Substitutions in a nanobody against a SpoVT-AbrB domain-containing protein

The target is a SpoVT-AbrB domain-containing protein: MQKLKEHVGVNGLCIPTQIMEEYGIKEGSSVTVELDRGCIKIFPKEVTPDEIENNALGYLLENVGDAVVIEKPEFCKDKWNVPVLYAEKEVGRLVFSKSGGLISDESSAPREIIERINED

The starting binder is a nanobody, numbered sequentially along its chain: EVQLVESGGGQVETGGSLRLSCQASGSISDIRVMAWFRQRPGKEREFVATIAISDGSTTYGSSVKGRFTISRDNAKSTVYLQMNSLKPEDTAVYYCYALQGNDKSWGQGTQVTVSS

Every structure here is computed, and every verdict on binding comes from a prediction about the interface rather than a measurement.

Design 1 makes the substitutions A52G/Y97E and is predicted to improve binding. In CDR2, A52 rests against the target's N54, which glycine only grazes. In CDR3, Y97 skims the target's L61, while E97 brings a negative charge near the target's D66. Neither change looks helpful locally, but the binder's S62 gains a hydrogen bond to the target's E62, and its K104 a salt bridge to the target's D66. These indirect gains may explain the result. The pair becomes the running best.

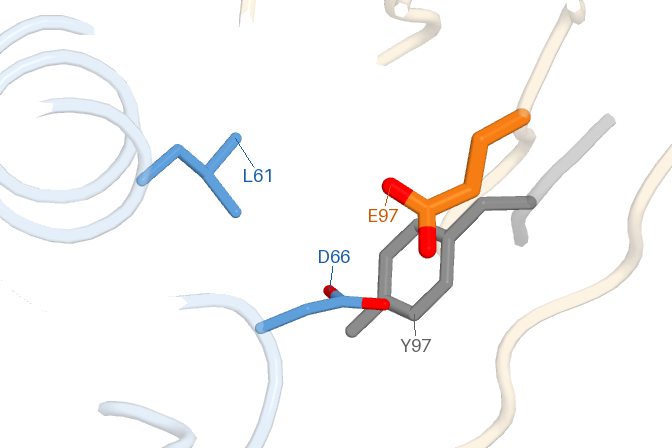
Y97E beside the target's L61 and D66, with the old side chain gray, the new one orange and target residues blue. The close-ups each come from a single predicted structure, whose polar contacts are dashed; the text follows the consensus of the predictions, so the two can differ.

Design 2 tries G52H/S57K in CDR2, and the modelled interaction gets much weaker. In the running best, S57 touches the target's E51 and hydrogen-bonds to its N54 through both backbone and side chain. The variant cannot be placed reliably, so its contacts are unknown. Two larger residues may crowd this closely fitting loop.

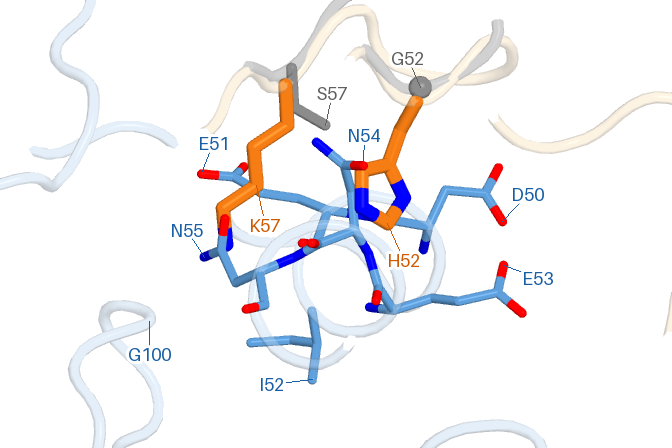
G52H/S57K overlaid on the earlier pose, near the target's D50 through N55.

With R32N/L99V, design 3 is predicted to impair binding severely. R32 in CDR1 forms a salt bridge with the target's E53, and L99 in CDR3 just reaches the target's L57. No dependable pose emerges, but neutral asparagine cannot keep an ion pair and valine has less reach than leucine, so either could contribute.

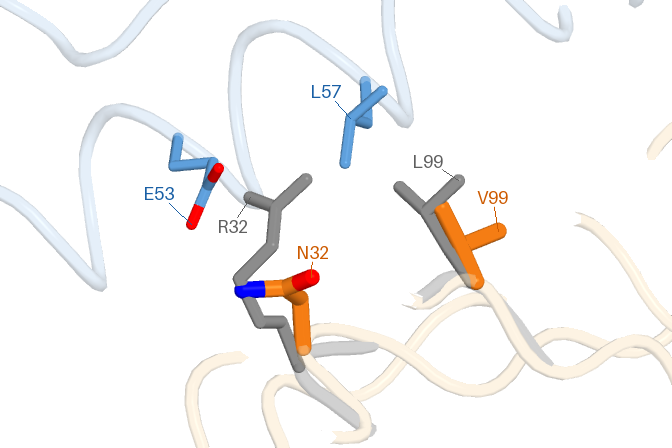
R32N/L99V overlaid on the earlier pose, with the target's E53 and L57.

Design 4 carries D55N alone, which is predicted to diminish binding sharply. This CDR2 aspartate lies near the like charge of the target's E51, yet also hydrogen-bonds to that residue's backbone. An amide should relieve the repulsion, but it leaves the binder's placement uncertain. The contacts do not explain so large a loss.

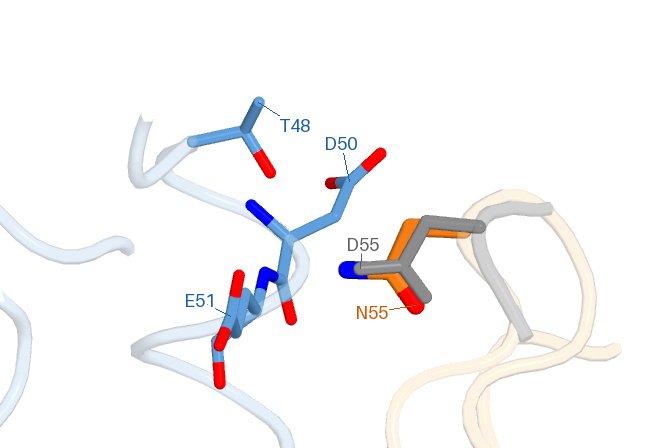
D55N on the earlier pose, beside the target's T48, D50 and E51.

In design 5, R32K/S57W makes the modelled interaction weaker. Lysine keeps the charge that R32 offers the target's E53, though with a shorter reach and fewer hydrogen-bond donors. Tryptophan puts a bulky ring where serine bonds to the target's N54. The new pose is unreliable, and the two effects cannot be separated.

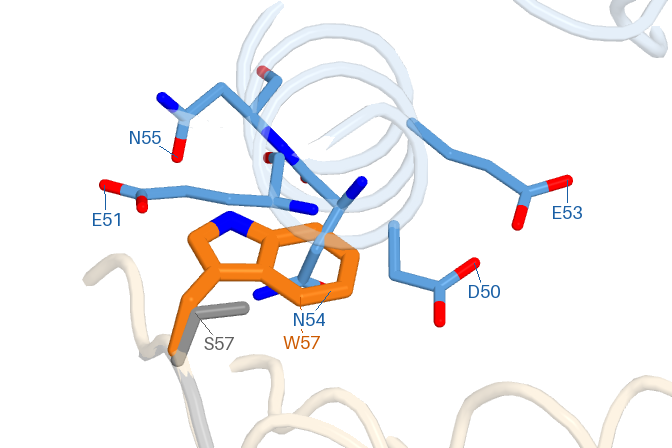
S57W superimposed on the earlier pose, near target residues including E51 and N54.

Design 6, R32Y/K104R, is predicted to impair binding greatly. Tyrosine removes the positive charge facing the target's E53. In CDR3, K104 forms a salt bridge with the target's D66 and hydrogen bonds to the backbone of its D66 and V68. Arginine keeps that charge, but its broad tip may fit differently. There is no trustworthy pose to settle the matter.

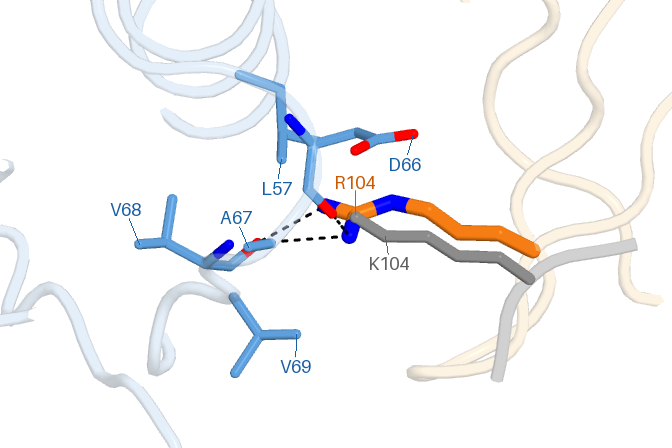
K104R with the target's L57 and D66 through V69.

Design 7 introduces two arginines, G52R/L99R, and the modelled interaction becomes far weaker. The old residues make only glancing contact, G52 with the target's N54 and L99 with its L57. Positive charge might suit this acidic surface, but long side chains also need room, and the variant finds no well-defined position on the target.

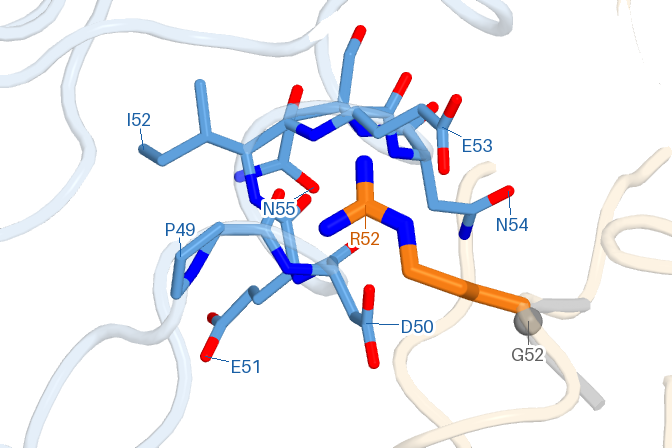
G52R laid over the earlier pose, along the target's P49 through N55.

The single substitution S57A, design 8, is predicted to diminish binding greatly. Alanine is small like serine but lacks the hydroxyl that bonds to the target's N54. Although the resulting pose is uncertain, crowding is an unlikely cause, which suggests that serine's polar contact matters in its own right.

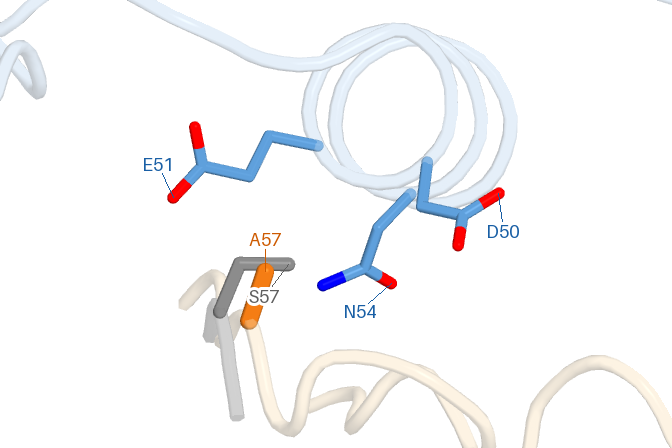
S57A next to the target's D50, E51 and N54.

Design 9 combines R32H/N102L, and the modelled interaction weakens markedly. Histidine is short and mostly neutral, a poor replacement in the salt bridge to the target's E53. N102 in CDR3 lies against the target's V69, a plausible partner for leucine, but the prediction is too uncertain to show whether they meet.

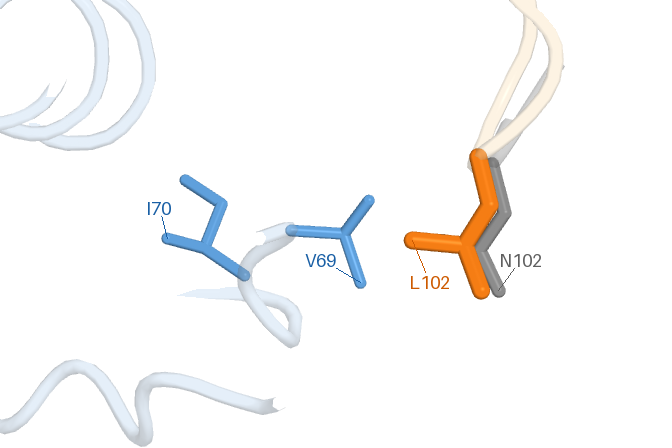
N102L on the earlier pose, with the target's V69 and I70.

T50F, in design 10, is predicted to impair binding. T50 in CDR2 supplies another hydrogen bond to the target's N54. Phenylalanine cannot make that bond and takes up much more space. Either could account for the loss, though the variant's contacts cannot be read with confidence.

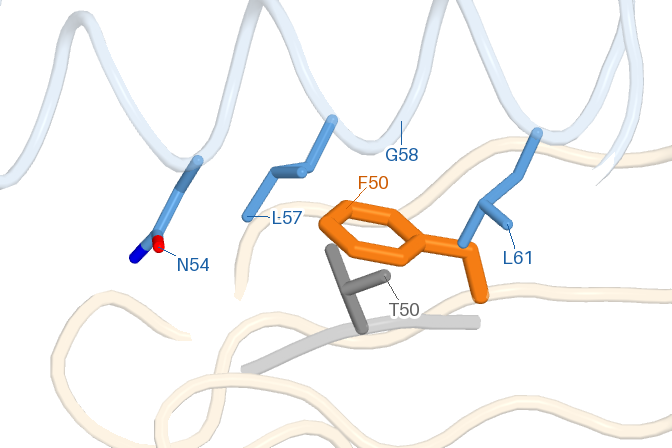
T50F among the target's N54, L57, G58 and L61.

Design 11 tests T50Y/S57T, and the modelled interaction gets weaker. Both original residues hydrogen-bond to the target's N54, and both replacements retain a hydroxyl, yet no reliable pose results. The group's exact placement probably matters: tyrosine holds it much farther out, and threonine adds a methyl beside it.

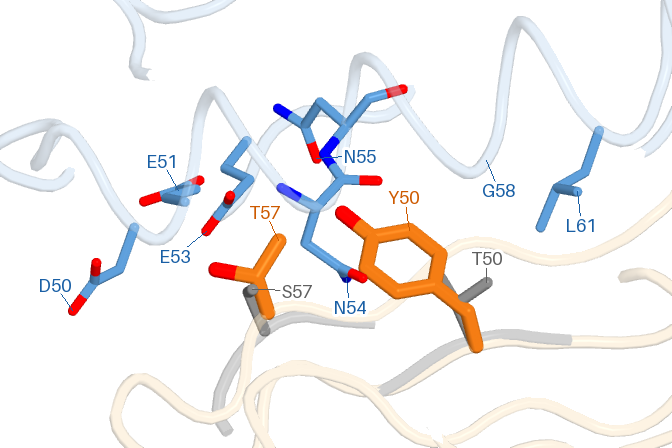
T50Y/S57T overlaid on the earlier pose, with target residues including E51, N54, G58 and L61.

Design 12 makes L99R alone and is predicted to boost binding. Where leucine only brushes the target's L57, arginine lies against it, probably because its long chain offers more reach. This becomes the running best. It also points to G52R as the harmful substitution in design 7, since nothing else distinguishes the two designs.

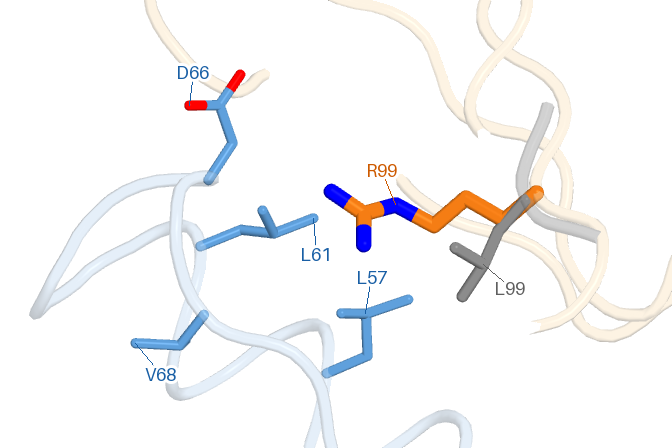
L99R with the target's L57, L61, D66 and V68.

With I51V/N102R in design 13, the modelled interaction gets stronger. Position 51 in CDR2 hardly contacts the target's N54 before or after. R102 keeps the contact with the target's V69, extends to its L85 and forms a salt bridge with its E71. Elsewhere, the binder's V33 meets the target's N54, and the binder's R99 gains hydrogen bonds to the target backbone at D66 and V68. Arginine's length and charge seem suited to this mixed patch, though its effect is not isolated. Both substitutions are carried forward.

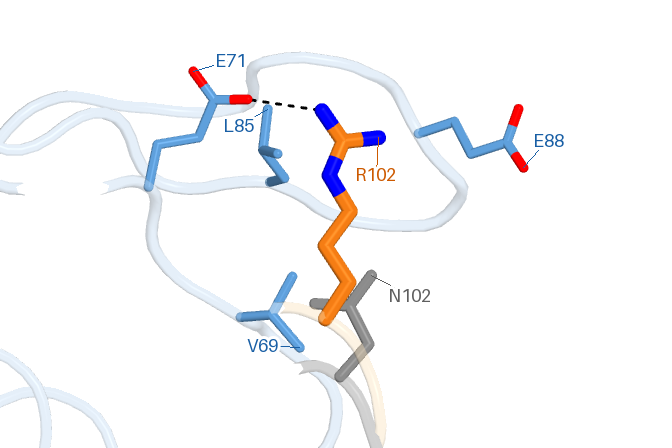
N102R among the target's V69, E71, L85 and E88.

Design 14, T59A/R102S, is predicted to diminish binding steeply. T59 in CDR2 sits against the target's G58, while R102 spans the target's V69, L85 and E71. Shortening both probably gives up packing as well as the ion pair, but the variant has no settled pose to confirm this.

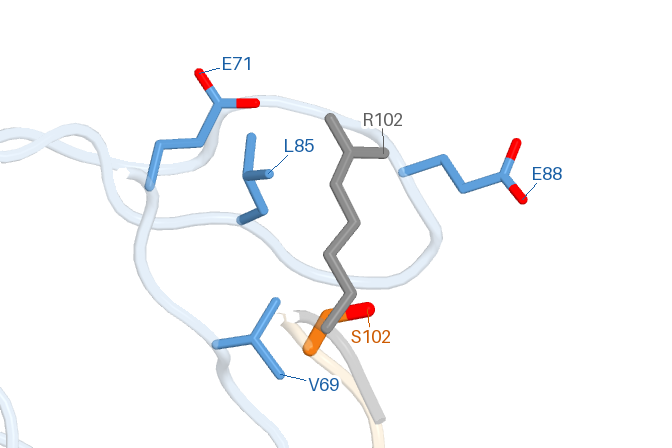
R102S laid over the earlier pose, with the target's V69, E71, L85 and E88.

In design 15, R99K/K104W leaves the modelled interaction much weaker. K99 still touches the target's L57 but loses arginine's hydrogen bonds to the target backbone at D66 and V68. W104 trades its own bond to that backbone for contact with the target's L61, and the binder's framework F37 loses touch with the target's D66. Nonpolar contact apparently cannot replace these hydrogen-bond donors.

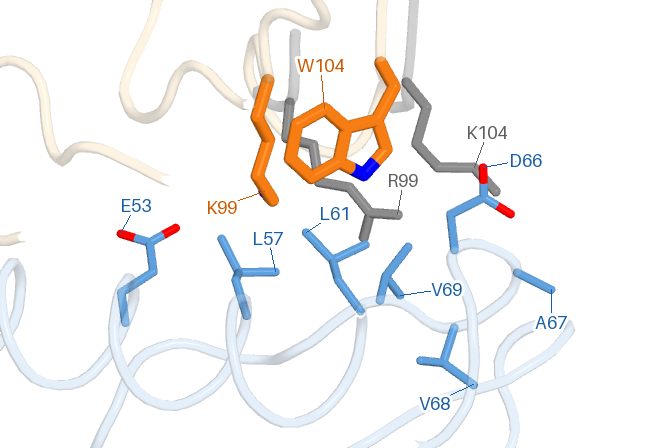
R99K/K104W with target residues including L57, L61, D66 and V68.

Design 16 pairs G52N/T59Y and is predicted to impair binding. N52 touches and hydrogen-bonds to the target's D50 and N54. The new tyrosine covers the target's G58, Y59 and E62, bonding to the last. However, the binder's D55 and S57 lose hydrogen bonds to the target's E51 and N54 respectively, its V33 leaves N54, and D55 nears the like charge of the target's D50. The added contacts seem to come at the expense of the existing network.

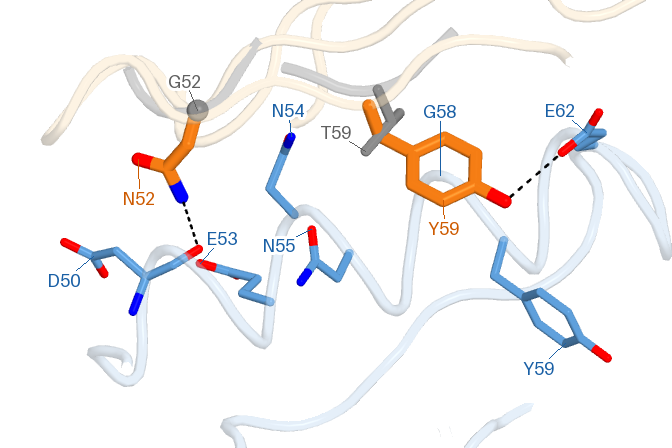
G52N/T59Y with target residues including D50, N54, G58, Y59 and E62.

With D55S, design 17, the modelled interaction weakens. Serine touches the target's D50 and E51 and removes the charge repulsion, and neighboring CDR2 residues gain contacts. The hydrogen bond to the backbone of the target's E51 disappears, however. Together with D55N, this suggests that aspartate has a specific role, although the contacts explain it only in part.

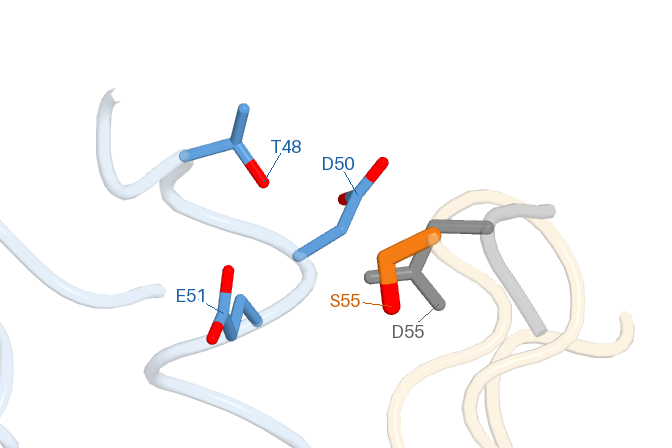
D55S beside the target's T48, D50 and E51.

Design 18 makes T59Y/E97Y and is predicted to improve binding. Threonine touches only the target's G58, whereas tyrosine also lies along the target's Y59 and E62 and hydrogen-bonds to E62. Restoring Y97 turns marginal contact with the target's L61 and D66 into packing and removes an acid from beside D66. The binder's G52, S57 and K104 gain contacts, while its V33, F37 and S62 lose some. Either tyrosine may drive the gain, and both enter the running best. In hindsight, G52N is the likelier liability in design 16, and Y97E need not have helped design 1.

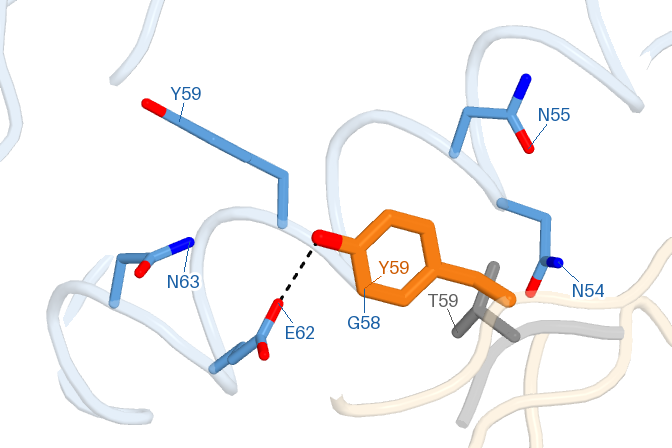
T59Y with target residues including G58, Y59 and E62.

Design 19 tries G52P/Y59T, and the modelled interaction gets far weaker. Proline touches the target's N54 but loses glycine's backbone hydrogen bond to it, and threonine scarcely reaches the target's G58 and E62. The binder shifts: its R32 gains bonds to the target's D50 and N54, while its S54 and T50 lose theirs and its F47 leaves the target's G58. A stiffer loop, the missing ring or both may be responsible.

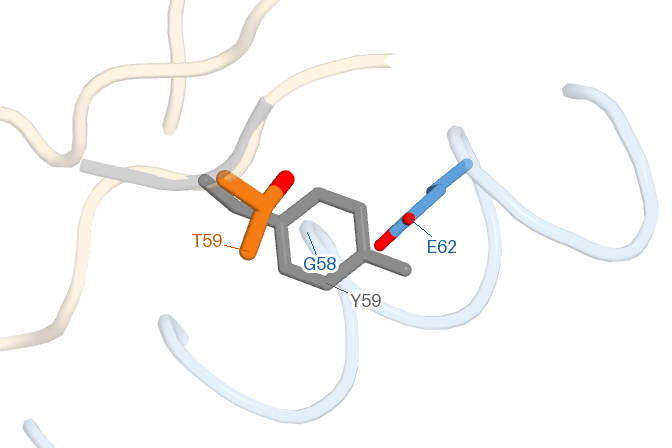
Y59T near the target's G58 and E62, with the old binder laid onto the new pose.

The best design overall is design 18: EVQLVESGGGQVETGGSLRLSCQASGSISDIRVMAWFRQRPGKEREFVATVGISDGSTYYGSSVKGRFTISRDNAKSTVYLQMNSLKPEDTAVYYCYARQGRDKSWGQGTQVTVSS

It carries I51V/A52G/T59Y/L99R/N102R, has a confidently modelled interface, and is predicted to bind far better than the starting nanobody.

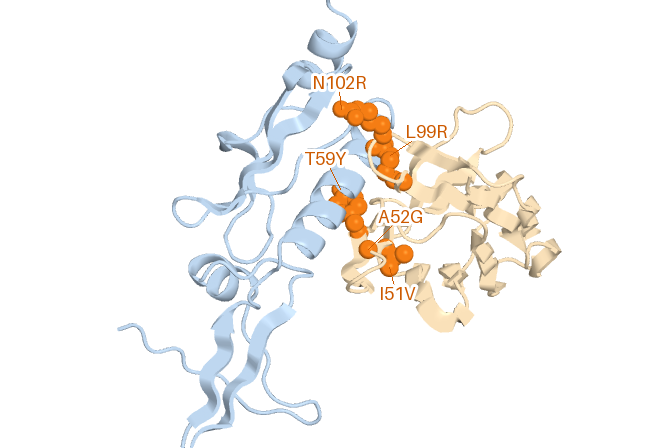
The whole final complex, with the target pale blue, the binder pale orange and side chains that differ from the start as orange spheres.

The predictions favor a binder that covers the target's helical L57 and L61 and surrounds them with polar contacts. The binder's V33, F37, F47, Y97 and R99 provide that cover, and a tyrosine at binder position 59 extends it toward the target's E62. Long, positive side chains suit the acidic surroundings. In the final model, the binder's R32 pairs with the target's D50 and E53, its K104 with the target's D66, and its R102 with the target's E88 rather than the earlier E71. The binder's R99 and K104 also donate hydrogen bonds to the target's loop backbone.

Around the target's D50, E51 and N54, the predictions favor a compact, precisely bonded CDR2, with T50, G52, S54, D55 and S57. They argue against bulk at binder positions 50 and 52, removing the hydroxyl at 57, and neutralizing D55 merely because it lies near another acid. Replacing the binder's R32, R99, R102 or K104 also looks unfavorable, although that evidence comes from paired substitutions.